User: The target is a DUF1488 domain-containing protein from Methylobacteriaceae: MSETIQDDFARYTFTVYPPPVPGLPWLSVCIGPDGYVLDSEAFATQAEAMTVTQKAQEVLLASIVRKCRRPADALMH
The starting nanobody is: QVQLVESGGGLVQVGGSLRLSCVVSGSNVRLILIGWYRQAPGKRREMVADIYMNGDTNYAGSVKGRFTISRDNAKKTSYLQMNNVKPEDTGVYYCRLEFLRDYWGQGTQVTVSS

Co-folded model of the target and the binder:
Amino acid sequence: MSETIQDDFARYTFTVYPPPVPGLPWLSVCIGPDGYVLDSEAFATQAEAMTVTQKAQEVLLASIVRKCRRPADALMH
Amino acid sequence: QVQLVESGGGLVQVGGSLRLSCVVSGSNVRLILIGWYRQAPGKRREMVADIYMNGDTNYAGSVKGRFTISRDNAKKTSYLQMNNVKPEDTGVYYCRLEFLRDYWGQGTQVTVSS
């Protein structure tokens, strides 16, 4: 992974919070580069929260990788 | 709560054009990855185009060069401009907002006729 891709990805924070009390949901939160919540969602289980969070990280990383490739592709036109 | 509502579907002649809209409503929602999918009768739902929050777009090979996806962040809306439509473009078109949560719209019918 290039340094630019790692730097861009590292500007996002993904955290999965356990329920504060039994009966409440698991919470996944993504904080974006501006320091605000980019997205958040509640899940019934830890497994679902972790799986969805991993998928979201993959989606974000793919977007960052394509951004880096698009300038090179534009120069080749 | 987040809702996705498609509009703009209808009847269009082969070779014609149609513009679909997907309005996303809900508090504190950002359009991170929004996409358009379609389902023809008897077929599986397939991706048509998607657009990331950074503006990157992807297209299915069957629509590349004919369809254009765009977004208006202020209106929380995605557009799918369909040009030079073909009979195989007939189907129900759905918008999808995905990231941590996966939301689908109800769909809008596009029918391409000769």
How does it sit?

Expert: Numbering is sequential along each chain. In the binder's CDR3, F99 packs among target F14, C30, D39, A56 and L60, L100 lies along the target strands around V29 and S40, and R101 pairs with target E41. CDR1 reaches target D34, L38 and D39, while CDR2 touches target L38 and the helix carrying V59, S63 and R66. These structures, and the effect of every edit, are computed rather than measured. Each round is compared with the template, the best design so far.

User: Can the M53Y variant out-bind the template?

Expert: No, it is predicted to fall short. M53 in CDR2 packs against target L38, and the variant has no reliable pose. A rigid ring may be hard to accommodate in this template.

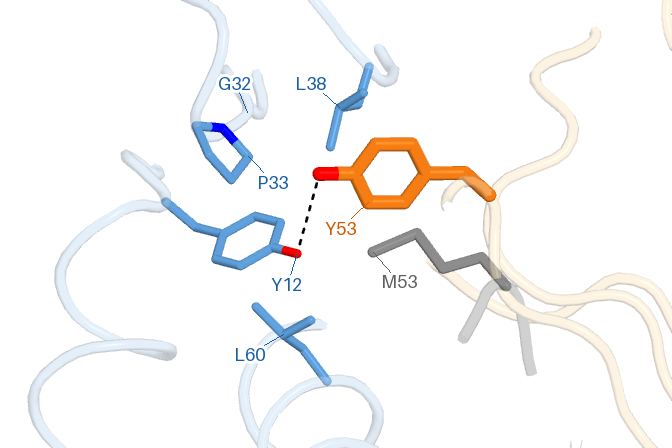
M53Y near target Y12, L38 and L60, with the old side chain gray, the new one orange and target residues blue. Each close-up shows one of several predicted models, with close polar atoms joined by dashes; some don't hold up in repeat predictions, and the text doesn't count them.

User: Does L31P gain or lose affinity?

Expert: It loses a great deal of predicted affinity, and the pose becomes uncertain. L31 makes no lasting target contact, so contacts don't explain this. Proline may distort CDR1 here.

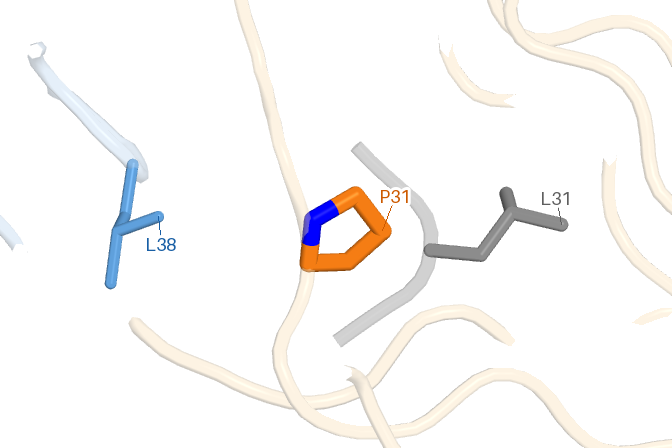
L31P near target L38.

User: Is Y52W a downgrade?

Expert: No, a predicted upgrade, and it becomes the template. Y52 touches target V59, S63 and R66, hydrogen-bonding to the last. W52 instead packs on target L60 and S63 and hydrogen-bonds to S63, so its larger ring may suit this helix better. Binder D56 also gains a salt bridge to target K67, though R30 and M53 stop packing on target L38.

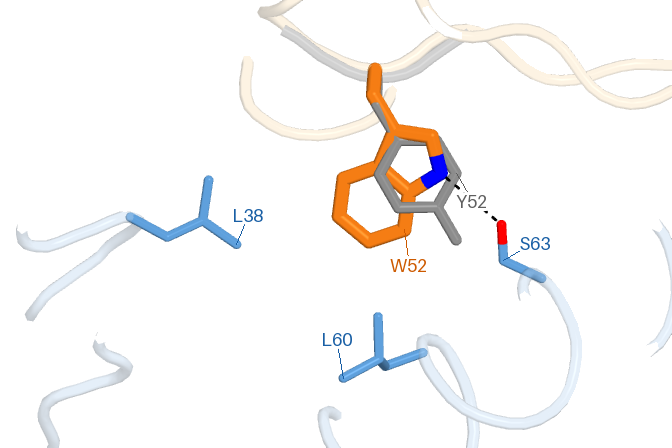
Y52W with target L38, L60 and S63, the old binder laid onto the new pose.

User: Gain, loss or no change from L100Y?

Expert: A predicted loss. L100 nestles among target S28, D39, S40, E41 and V52, whereas Y100, in a different pose, touches only target V52 and K55. Its hydroxyl may be unwelcome in the original site.

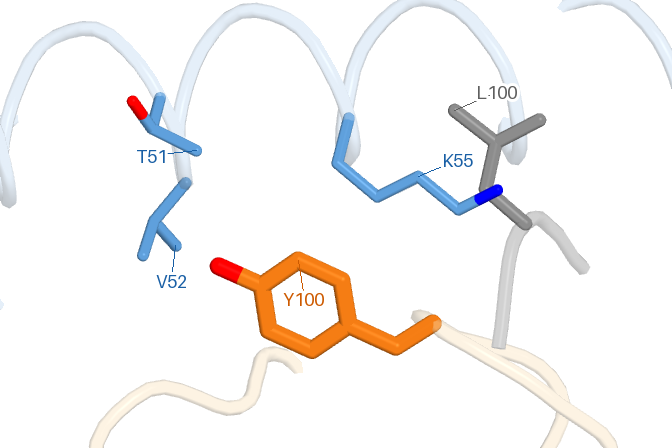
L100Y with target T51, V52 and K55, the old binder laid onto the new pose.

User: Should I32L be carried forward?

Expert: No, it is predicted to undermine binding. I32 in CDR1 rests on target L38 and D39, and leucine yields no dependable pose. The two are isomers, so shape probably matters here beyond hydrophobicity.

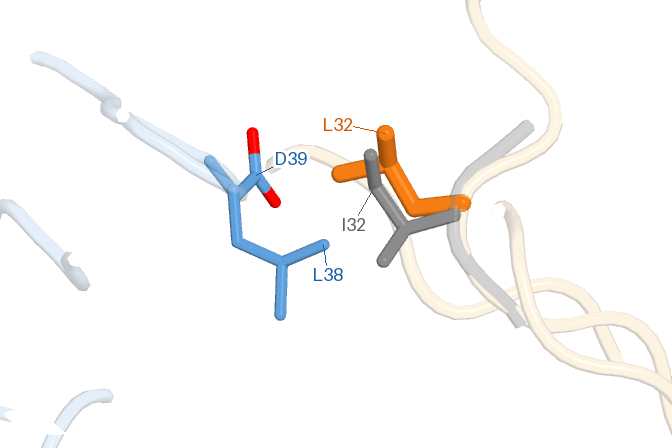
I32L with target L38 and D39, the variant laid onto the template's pose.

User: Does the F99I variant hold on more tightly?

Expert: Seemingly not; its modelled grip loosens sharply, with no clear pose. F99 sits among target F14, C30, L38, D39 and A56. Isoleucine presumably cannot fill this largely hydrophobic site as a broad ring does.

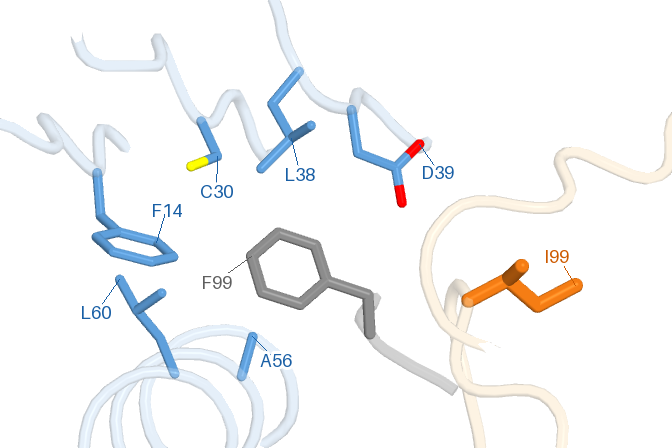
F99I with target F14, C30, L38 and A56, the variant laid onto the template's pose.

User: Can D56A/F99A out-bind the template?

Expert: No, it is predicted to fall far short, without a settled pose. It removes both the D56 salt bridge to target K67 and the F99 ring. The previous round makes the ring a suspect, but the two effects cannot be separated.

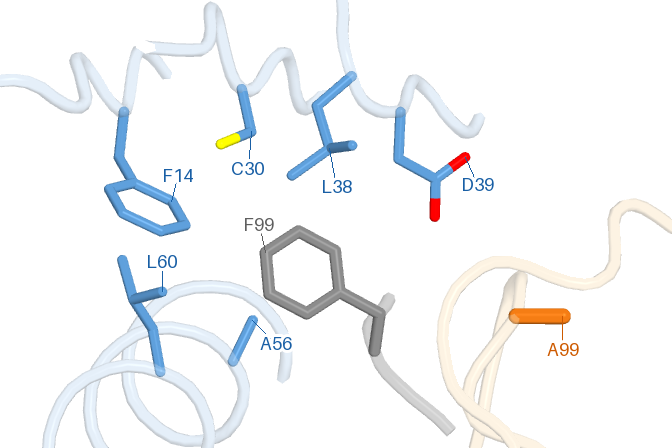
F99A with target F14, C30, L38 and A56, the variant laid onto the template's pose.

User: Tell me whether R101H gains or loses affinity.

Expert: Predicted affinity drops steeply, and no convincing pose emerges. R101 forms a salt bridge with target E41 and hydrogen-bonds to the backbone of target A42. Histidine, shorter and mostly neutral, probably cannot do both.

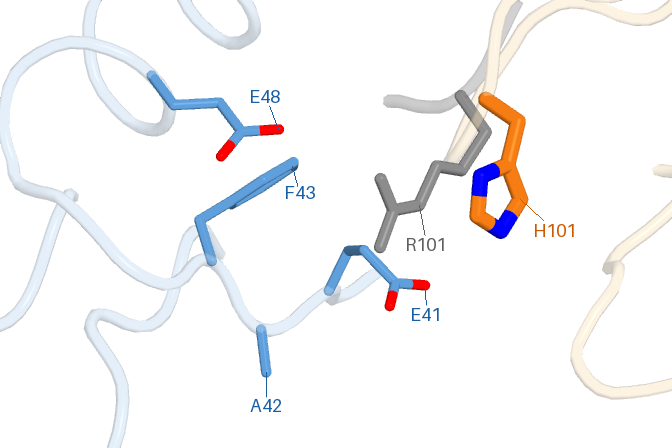
R101H with target E41, A42 and F43, the variant laid onto the template's pose.

User: Should L100H be considered a downgrade?

Expert: Yes, a large predicted downgrade. Leucine's packing between the target strands and target V52 gives way to an uncertain pose. As with tyrosine, burying polar atoms may be the cost.

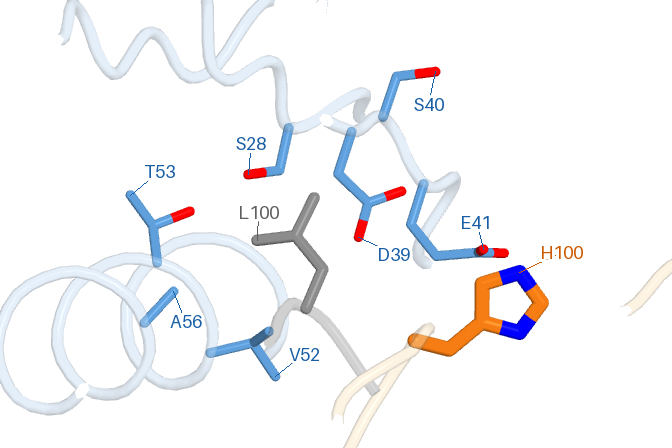
L100H with target S28, D39, E41 and V52, the variant laid onto the template's pose.

User: Gain, loss or no change from L100F?

Expert: A predicted gain, and it joins the template. F100 keeps leucine's partners and adds target F14, V29, C30, T53 and A56, although binder D56 stops packing on target K67. The site appears to welcome a ring, provided it is nonpolar.

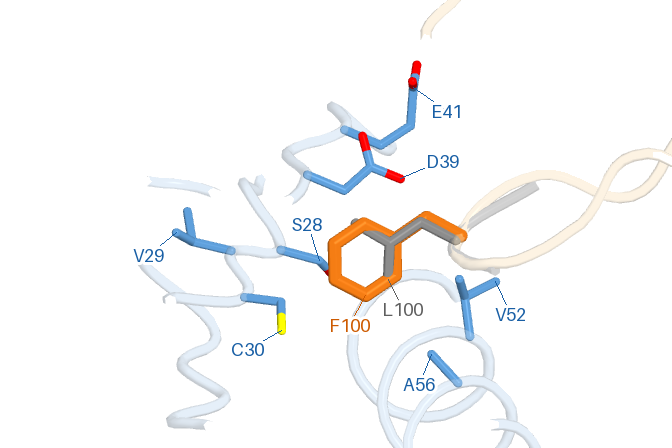
L100F with target S28, V29, C30, V52 and A56.

User: Is L33G worth adopting?

Expert: No, it badly undermines predicted binding and leaves the pose unresolved. L33 only grazes target V59, too little to explain the drop. Glycine may loosen CDR1 or remove support for neighbouring side chains.

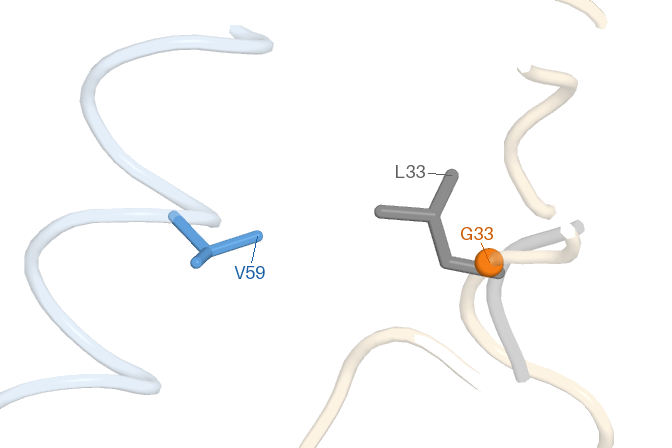
L33G near target V59.

User: On this template, does M53Y hold on more tightly?

Expert: Seemingly yes; the predicted grip tightens, and the edit is kept. M53 now just brushes target L38, while Y53 packs against it and hydrogen-bonds to target Y12. The same edit fared worse before W52 and F100 arrived, so its value evidently depends on context, perhaps on how they seat the binder.

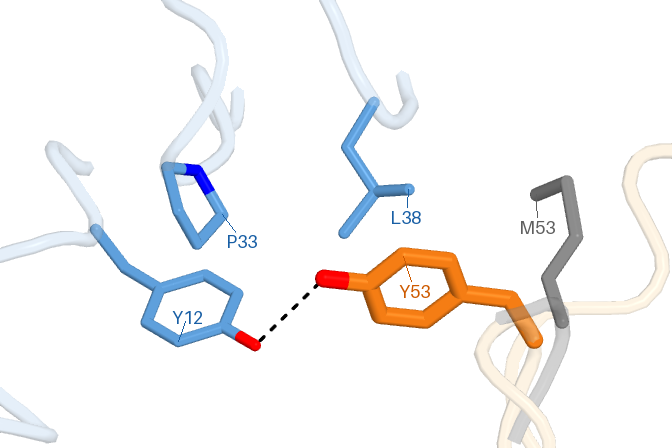
M53Y with target Y12, P33 and L38.

User: Can V29R/N58Y out-bind the template?

Expert: No, it ties in the predictions, so the template stands. Binder V29 has no consistent target contact, whereas R29 pairs with target E41 and hydrogen-bonds to the backbone of target S40. Y58 still packs on target R66 but gives up N58's hydrogen bonds to target S63 and R70. The effects may cancel, or both may be small.

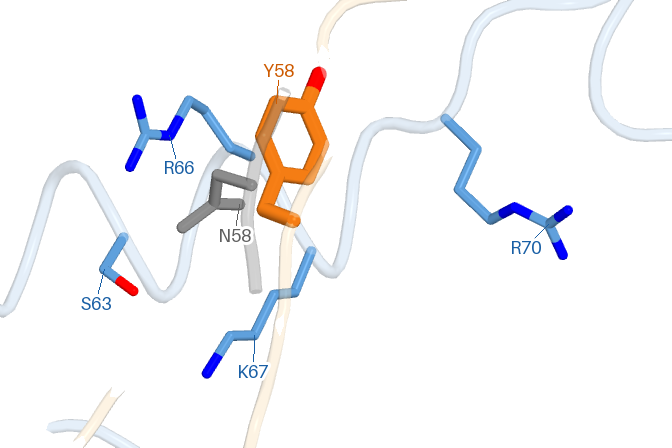
N58Y with target S63, R66, K67 and R70.

User: Does I32P/N58Y gain or lose affinity?

Expert: It gains predicted affinity, and both edits enter the template. P32 packs on target L38 and D39 as isoleucine does, and Y58 again keeps only target R66. Binder R30 rearranges, gaining a salt bridge to target D34 and a backbone-to-backbone hydrogen bond with target L38. Proline may brace CDR1 in a useful shape, but neither edit appears alone, so neither earns the credit.

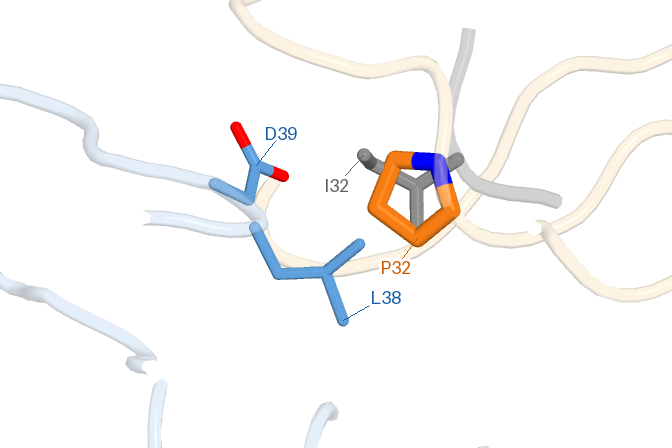
I32P with target L38 and D39.

User: Would W52Y count as a downgrade?

Expert: Yes, a severe one in the predictions. W52 now packs on target Y12, L38 and L60 and hydrogen-bonds to Y12, while tyrosine reaches only target L60 and S63. Binder R30 also loses its backbone bond to target L38. The larger ring probably spans a gap that tyrosine cannot.

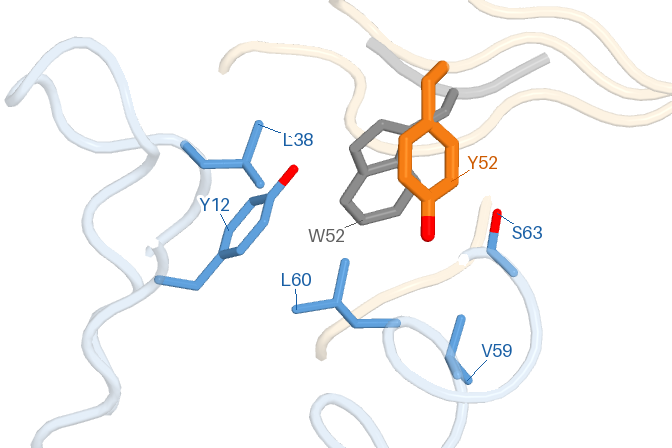
W52Y with target Y12, L38, L60 and S63.

User: Gain, loss or no change from D50E?

Expert: Essentially no predicted change, so D50 stays. Both acids form a salt bridge with target R66, and glutamate's added packing there brings no clear benefit.

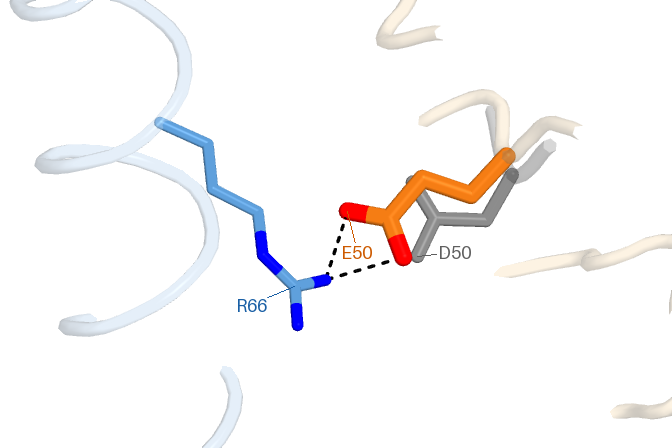
D50E with target R66.

User: Which design comes out best?

Expert: The one carrying I32P/Y52W/M53Y/N58Y/L100F, which has a confidently modelled interface and is predicted to bind far better than the start: QVQLVESGGGLVQVGGSLRLSCVVSGSNVRLPLIGWYRQAPGKRREMVADIWYNGDTYYAGSVKGRFTISRDNAKKTSYLQMNNVKPEDTGVYYCRLEFFRDYWGQGTQVTVSS

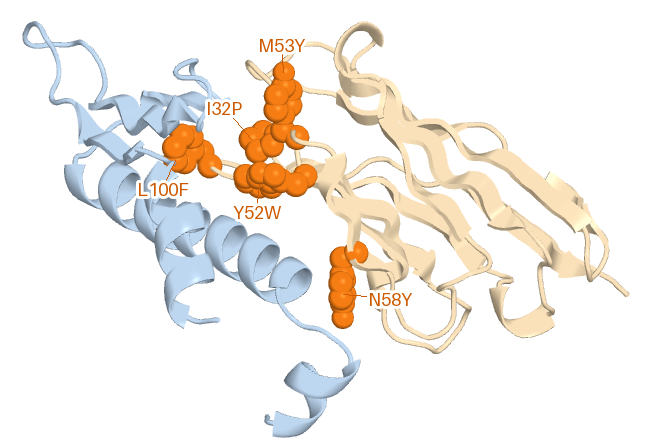
The whole final complex, target pale blue and binder pale orange, with side chains that differ from the start as orange spheres.

User: What does this target want from a binder?

Expert: The predictions favor phenylalanines at binder positions 99 and 100, packed between the target's strands and helix around F14, C30 and A56. Beside them, they favor a long, positive arginine at 101 for target E41. In CDR2 they prefer tryptophan at 52 and, once W52 and F100 are present, tyrosine at 53, both near target Y12 and L38. At the edges, binder R30, D50 and D56 pair with target D34, R66 and K67, and either acid serves at 50. Binder P32 and Y58 are supported only as a pair.

The predictions disfavor smaller side chains at binder positions 52 and 99, polar rings at 100, histidine at 101 and leucine at 32. They also argue against proline at 31 and glycine at 33, where residues that scarcely meet the target may still hold CDR1 in shape.